# Side-chain edits in a minibinder against a DUF302 protein

The starting design is a 66-residue minibinder with an N-terminal loop and two helices, and its model gives no reliable picture of how it sits on the target. That target is a DUF302 domain-containing protein from Pseudomonadota, and the sequence here may be just one domain of it. None of these binders has been made or assayed, so structures and outcomes alike are computed.

Target sequence: MKKHLVLLILAFASGAVSAVQSDTPAEVSAAIGRQGANVFFRSLDEAAVDRLFDRIGAGRADWVALAPKLAEGADGANAEGLGIALAYALPRNPAAVLKVVDPVEGDSHILAISRVCGIPFIEDAPKNYKTKALRAVSAVTTVNRQIKTRCLDALRKS

Starting binder sequence: MKHTGMTIEEILHRIKVGYEKFVEKVKEIIENVSNEEEIAEKVAYEIRNHIRDLKWQSKHLELKLQ

The predicted pose of the binder on its target:
């Protein structure tokens, strides 16, 4: 943390080039492209991971679209956190989320429909989450119908 | 507000898979990395990551046992 703060101070003193901090979807995508998703996650402390997942969970399409690349290097808590982030995004931007879910199930498919649409929150879900997510997903017309139907089925079962 | 779809069996399965992946990663690091400081750095990361995963799964179990 202190080293990170010192780097930020020096970056401001050095100008714009030193400000690359993976703060935009494009910067995150580029960082993954340079070093792979596993190394990318290793470079983040817990606060940075939380911030990344908060941005994805907010539902903006360009942040949500990062999920498949991130999934290539996410395991354990990062895998679960990414799925939960997409679940937060689901009632907010169902079209974007349904474009990135994995139609294949299994232990290695961390973005599987059963995980993302299965109400995966560890603690209490957001208020009225199931009703809101069902309504939001039901309203989508721009995505694969089978993926939509399977997501609705997973929500209903949860 | 019912919000978790995981059964206890599913949670225990995730714990088992997480442990197996952790052991596999540590074994690969020890077997394939020759620099001792690099081994220590990579293994320390895997330990922290596994501890985070166990913390998440412990919360899943706690909520199921309510």
């Amino acid at each position: 943390m202190k080293k990170h703060l010192v780097l930020l101070i020096l970056a401001f003193a050095s100008g714009a080039v030193s400000a690359v901090q993976s703060d935009t979807p494009a910067e995150v995508s580029a960082a993954i492209g340079r070093q792979g998703a596993n190394v990318f996650f290793r470079s983040l402390d817990e606060a940075a991971v939380d911030r990344l997942f908060d941005r994805i969970g907010a539902g903006r399409a360009d942040w949500v679209a990062l999920a498949p690349k991130l999934a290539e290097g996410a395991d354990g808590a990062n895998a679960e956190g990414l799925g939960i982030a997409l679940a937060y995004a689901l009632p907010r931007n169902p079209a974007a989320v349904l474009k990135v879910v994995d139609p294949v199930e299994g232990d290695s498919h961390i973005l599987a429909i059963s995980r993302v649409c299965g109400i995966p929150f560890i603690e209490d879900a957001p208020k009225n989450y199931k009703t809101k997510a069902l309504r939001a997903v039901s309203a989508v017309t721009t995505v694969n119908r089978q993926i939509k139907t399977r997501c609705l089925d997973a929500l209903r079962k949860s | 507000m019912k919000h978790t779809g995981m059964t206890i069996e599913e949670i225990l399965h995730r714990i088992k898979v997480g442990y197996e992946k952790f052991v596999e990663k540590v074994k690969e690091i020890i077997e394939n990395v020759s620099n001792e400081e690099e081994i220590a750095e990579k293994v320390a990361y895997e330990i922290r990551n596994h501890i985070r995963d166990l913390k998440w799964q412990s919360k899943h179990l706690e909520l199921k046992l309510q």

Each mutant is built on the best design so far, called the working design, and is compared with it.

## 1. K59->Y

The predicted effect of K59->Y on binding is unfavorable. The edit replaces a flexible, positively charged lysine in the binder's second helix with an aromatic tyrosine. Neither version settles convincingly on the target, so there are no contacts to explain the difference. The starting sequence remains the working design.

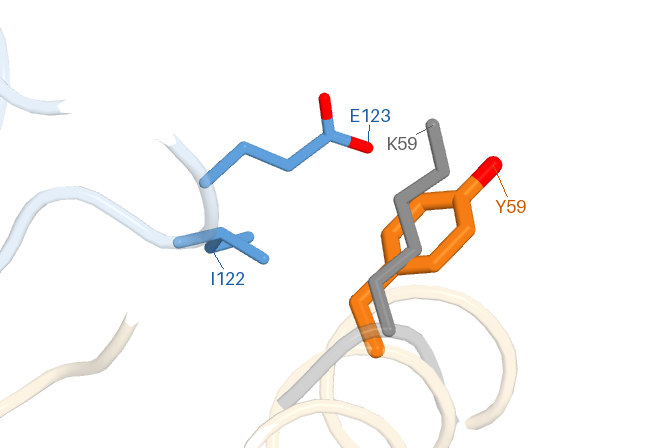
The binder's K59->Y edit with target I122 and E123, showing the old side chain in gray, the new one in orange and target residues in blue. Throughout, dashed lines are the polar contacts of just the one model drawn; the description keeps to bonds found in a majority of the models.

## 2. W56->I

The W56->I mutant is expected to bind far more strongly than the working design. With tryptophan at this position in helix 2, the binder has no well-defined placement. With isoleucine it has one, and the new side chain rests against target A77 and I122.

Both residues are hydrophobic, so the likely difference is size and shape. A compact aliphatic group can nestle against these two nonpolar residues, whereas a broad indole may keep the helix from seating. I56 is carried forward.

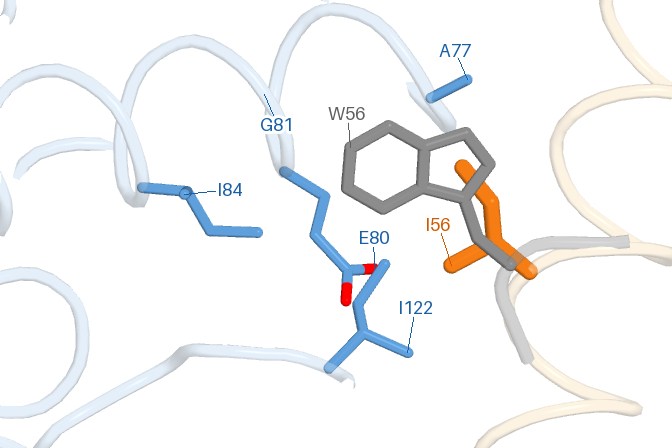
The binder's W56->I edit with target A77, E80, G81, I84 and I122.

## 3. Q57->G

With Q57->G in place, predicted binding falls. Binder Q57, in helix 2, hydrogen-bonds to target E80, while glycine makes no lasting contact. Two salt bridges also go, from binder R14 to target E80 and from binder R52 to target E46.

In return, binder D53 gains a hydrogen bond to the backbone of target A77 and no longer sits close to the like charge of E80, but this is apparently too little. Glycine probably costs both a direct bond and some helix stability. Q57 stays.

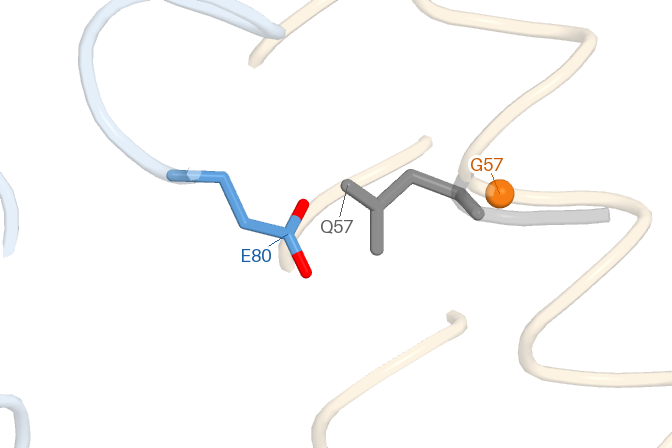
The binder's Q57->G edit with target E80.

## 4. H13->N

The computed effect of H13->N on binding is unfavorable. Binder H13, in helix 1, both hydrogen-bonds to target D107 and lies against it. Asparagine preserves the hydrogen bond but gives up the packing, which suggests that the surface of the imidazole ring matters at this target loop. The working design keeps H13.

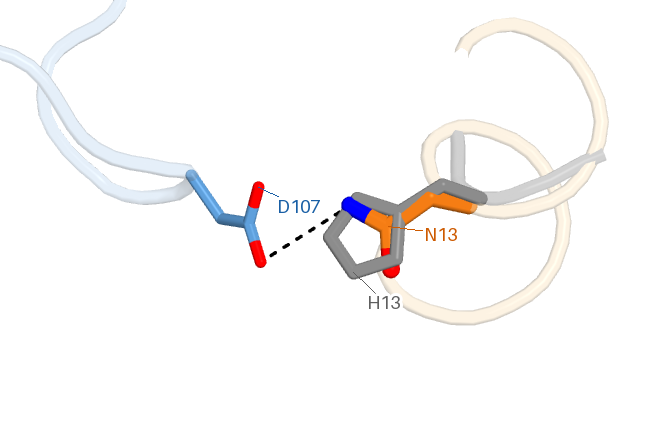
The binder's H13->N edit with target D107.

## 5. K42->L

The K42->L mutant is predicted to bind more strongly than the working design. The binder's lysine, in helix 2, has no persistent partner, whereas leucine leans against the target's R42. An arginine offers a stretch of methylene groups, and leucine can plausibly cover these without bringing a second positive charge alongside.

Other contacts shift too and may contribute. Binder R14 now meets target R115, binder Y45 hydrogen-bonds to target N78 as binder R52 lets go of it, and binder N49 bonds to the backbone of target D75. L42 joins I56 in the working design.

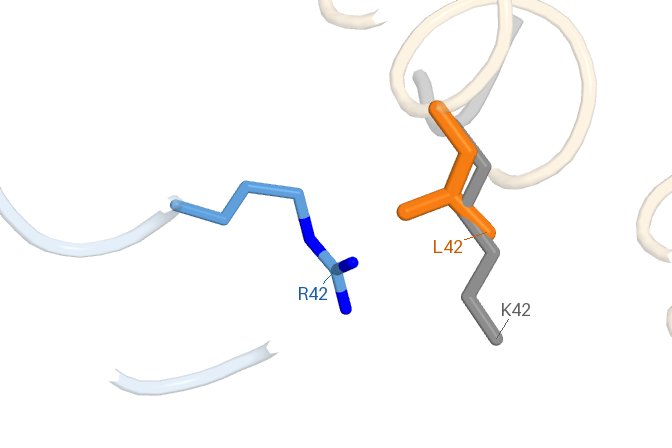
The binder's K42->L edit with target R42.

## 6. D53->F

With D53->F in place, modelled binding rises sharply. Binder D53, in helix 2, touches target G76 but holds its negative charge close to target E80. Phenylalanine removes that charge and spreads across G76, A77 and E80. Glycine and alanine leave a shallow surface that should suit a flat ring, so the gain probably combines better packing with less repulsion.

The binder's N-terminal loop also gains hydrogen bonds, from T4 and G5 to the backbone of target I119, and binder R14 adds packing against target E80. F53 is carried forward.

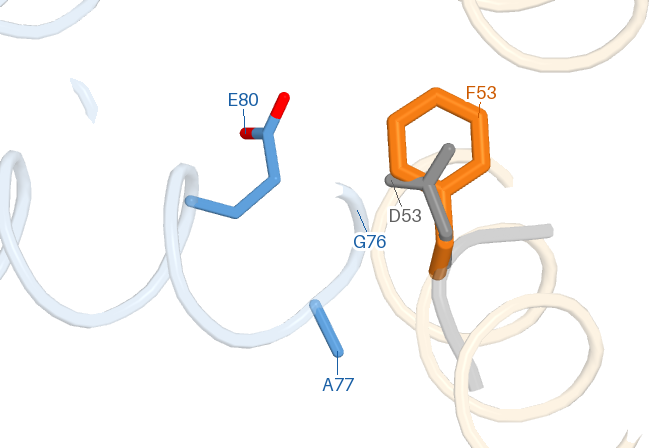
The binder's D53->F edit with target G76, A77 and E80.

## 7. R14->F

The predicted effect of R14->F on binding is strongly unfavorable. Binder R14, in helix 1, lies against target E80 and R115 and forms a salt bridge with E80. Phenylalanine still touches both residues, and it removes the positive charge near R115, but it cannot pair with the glutamate. The salt bridge thus seems to be worth much more than the nearby repulsion costs. R14 is retained.

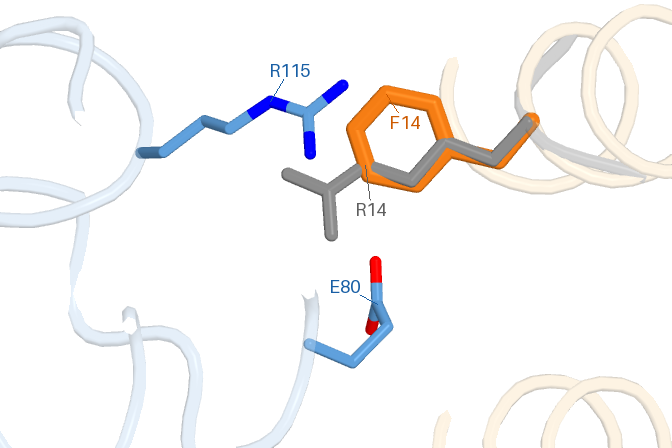
The binder's R14->F edit with target E80 and R115.

## 8. H13->N

The H13->N mutant, now made on a background that includes L42 and F53, is expected to bind more weakly than the working design. As before, asparagine holds the hydrogen bond to target D107 and loses the histidine's packing. This time binder L63 also loses contact with target E123. The changes in helix 2 do not appear to make the ring in helix 1 dispensable, and H13 stays.

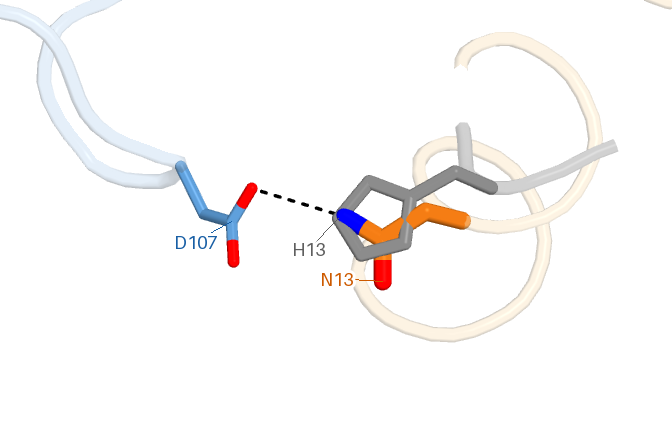
The binder's H13->N edit with target D107.

## 9. F53->I

With F53->I in place, predicted binding falls steeply. Isoleucine touches the same target residues as phenylalanine, G76, A77 and E80, so the local partners alone do not explain the drop. Further away, binder R14 stops packing against target E80, and hydrogen bonds disappear from binder K21 to the backbone of target D107 and from binder Y45 to target N78.

A beta-branched side chain may fit this shallow patch less well than a ring and shift the way the helices sit. The working design keeps F53.

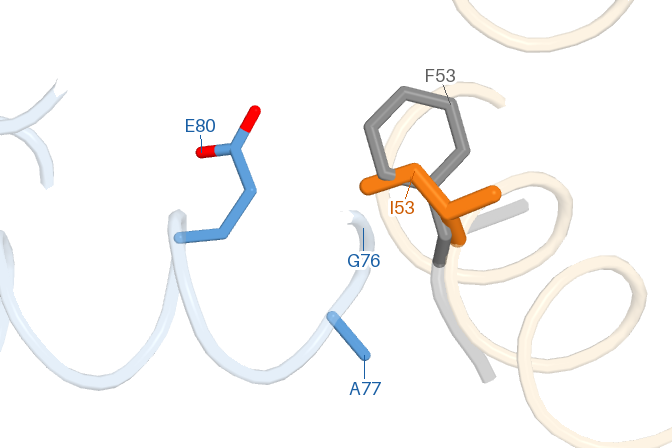
The binder's F53->I edit with target G76, A77 and E80.

## 10. H13->E

The computed effect of H13->E on binding is strongly unfavorable. The histidine's hydrogen bond and packing with target D107 are both lost, and glutamate finds no stable contact in their place. Its carboxylate is presumably repelled by the aspartate. This fits the milder penalty for asparagine, which is neutral and at least keeps the hydrogen bond. H13 remains.

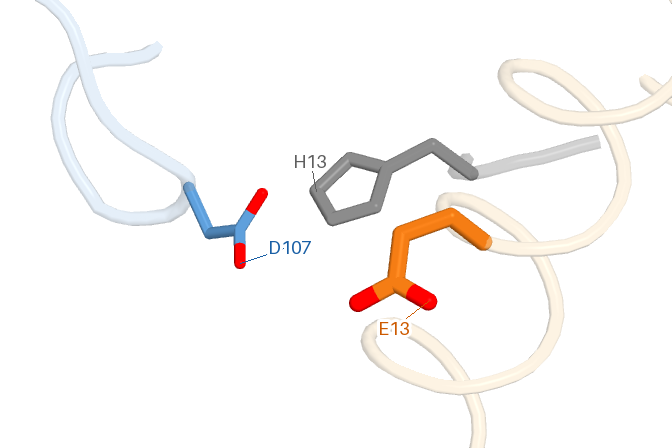
The binder's H13->E edit with target D107.

## 11. L63->M

The L63->M mutant is expected to bind about as well as the working design. Binder L63, near the end of helix 2, rests on target I122 and E123, and methionine does the same. The two side chains are hydrophobic and similar in volume, and this target loop seems not to distinguish between them. With no clear gain, L63 is kept.

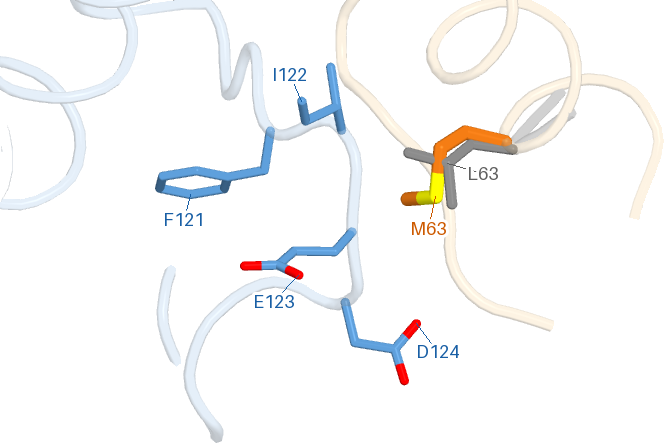
The binder's L63->M edit with target F121, I122, E123 and D124.

## 12. I56->V

With I56->V in place, modelled binding falls. In the working design, binder I56 spans target A77, E80 and I122. Valine, one carbon smaller, reaches E80 and I122 but misses A77. Binder T4 also loses its bond to the backbone of target I119, and binder R14 no longer packs against target E80 or R115.

Taken with the tryptophan result, this suggests a site with a narrow size preference, which valine underfills and tryptophan overfills. I56 stays.

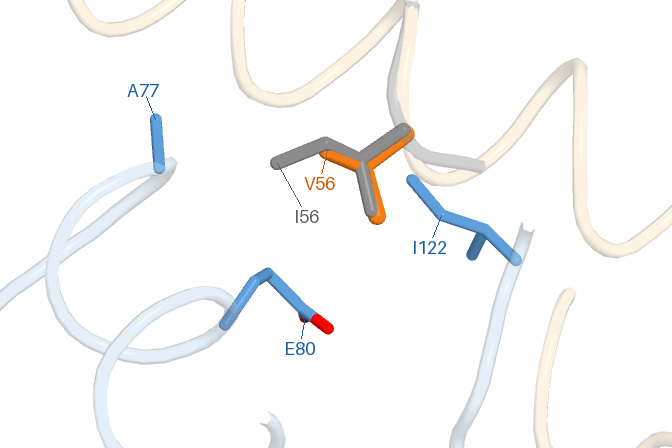
The binder's I56->V edit with target A77, E80 and I122.

## 13. N49->H

The predicted effect of N49->H on binding is roughly neutral. Binder N49, in helix 2, hydrogen-bonds to the side chain of target D75 and to the backbone of D75 and A77. Histidine keeps the bonds to D75, drops the one to A77, and adds packing against target D75, A77 and N78.

Elsewhere, binder T4 and K21 lose their bonds to the target backbone at I119 and D107, respectively, and binder R14 loses its packing with target R115. The gains and losses may simply cancel. The working design keeps N49.

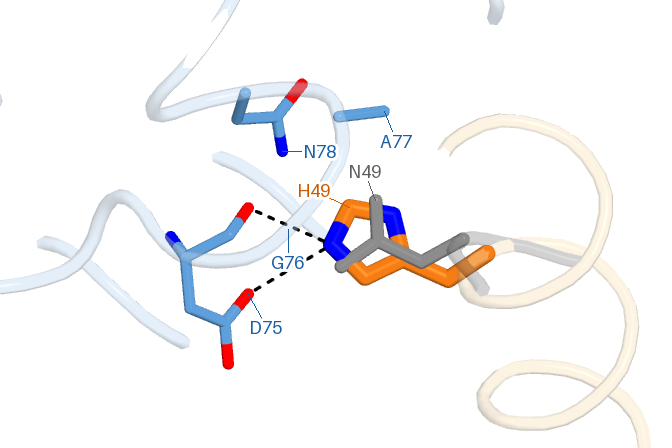
The binder's N49->H edit with target D75, G76, A77 and N78.

## 14. F53->R

The F53->R mutant is predicted to bind far more weakly than the working design. Arginine could in principle pair with target E80, but no such salt bridge appears. It touches only target G76, giving up the ring's contacts with A77 and E80. Binder K2 picks up a contact with target D124, while binder K21 loses its bond to the backbone of target D107 and binder L63 leaves target E123.

Aspartate, isoleucine and arginine all fall well short of phenylalanine here, which points to a preference for a flat, nonpolar face. F53 is retained.

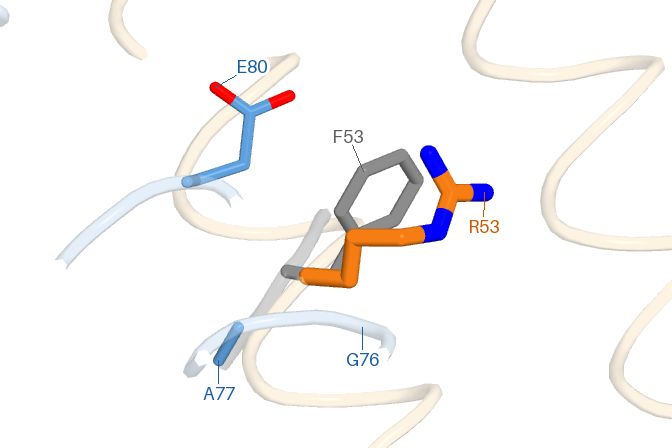
The binder's F53->R edit with target G76, A77 and E80.

## 15. G5->M

With G5->M in place, computed binding falls. G5, in the binder's N-terminal loop, forms backbone-to-backbone hydrogen bonds with target G118 and I119. Methionine trades these for packing against target S114, G118 and A154. The neighboring binder T4 loses its bond to target I119, and packing is lost between binder R14 and target E80 and between binder L63 and target E123.

Glycine probably lets the two backbones approach closely enough to pair, an arrangement that the added side chain disturbs. G5 stays.

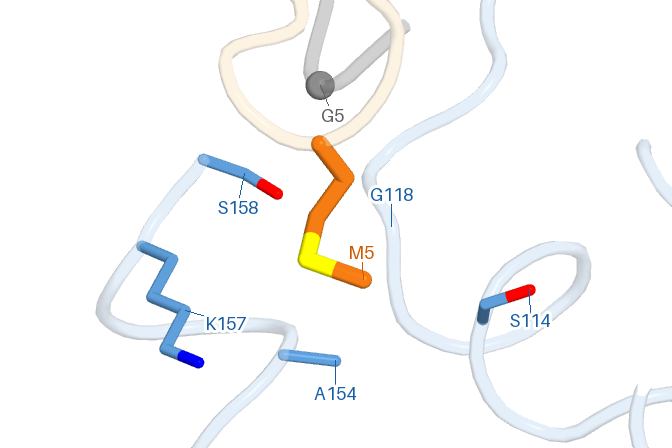
The binder's G5->M edit, with the old binder laid onto the new pose, alongside target S114, G118, A154, K157 and S158.

## 16. R14->H

The predicted effect of R14->H on binding is strongly unfavorable. Histidine is shorter than arginine and mostly uncharged, and it only grazes target E80 and R115, with no salt bridge to E80. Binder R52 also loses its salt bridge to target E46, and binder L63 its contact with target E123. As with phenylalanine, the likely problem is the absence of a positive charge that can reach E80. R14 is kept.

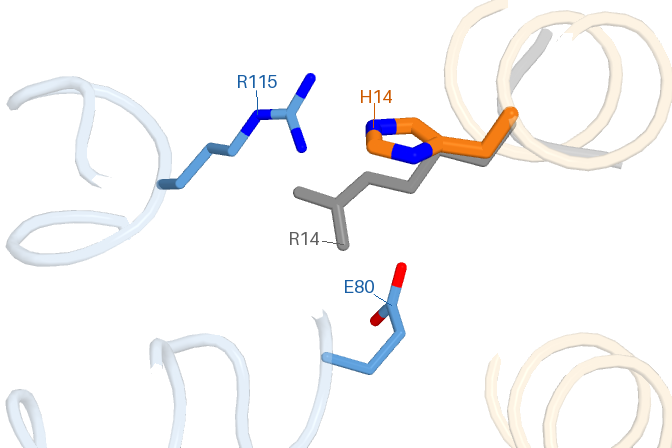
The binder's R14->H edit with target E80 and R115.

## The final design

The best design overall carries K42->L/D53->F/W56->I. It is predicted to bind far better than the starting design, and its interface is modelled with confidence.

Final binder sequence: MKHTGMTIEEILHRIKVGYEKFVEKVKEIIENVSNEEEIAELVAYEIRNHIRFLKIQSKHLELKLQ

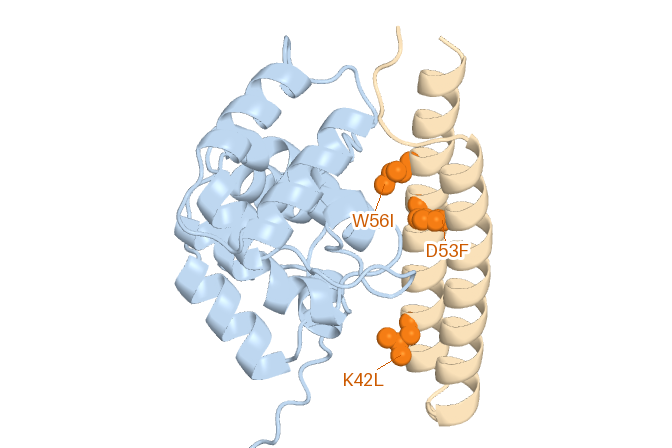
The whole final complex, with the target in pale blue, the binder in pale orange and the side chains that differ from the start as orange spheres.

## What this target wants from a binder

The predictions favor a closely fitted nonpolar center on helix 2. Binder position 53 does best with a flat aromatic ring over target G76, A77 and E80, and position 56 with an isoleucine spanning target A77, E80 and I122. Toward the ends of that helix, leucine is preferred to lysine at position 42, against target R42, and either leucine or methionine serves at 63.

Around this center, the models favor polar partners for the target's acidic residues. On the binder, these are a long, positive side chain at 14 and a glutamine at 57 for target E80, a histidine at 13 for target D107, and an asparagine or histidine at 49 for target D75. Salt bridges from binder K25 to target D75 and from binder R52 to target E46 fit the same pattern, though no edit tests them directly. In the binder's loop, glycine at 5 appears to allow backbone pairing with target G118 and I119.

The predictions argue against acidic side chains at binder positions 13 and 53, where they face target carboxylates, and against giving up the arginine at 14. They also disfavor isoleucine or arginine at 53, a much larger or a smaller residue at 56, glycine at 57, and a bulky side chain at 5.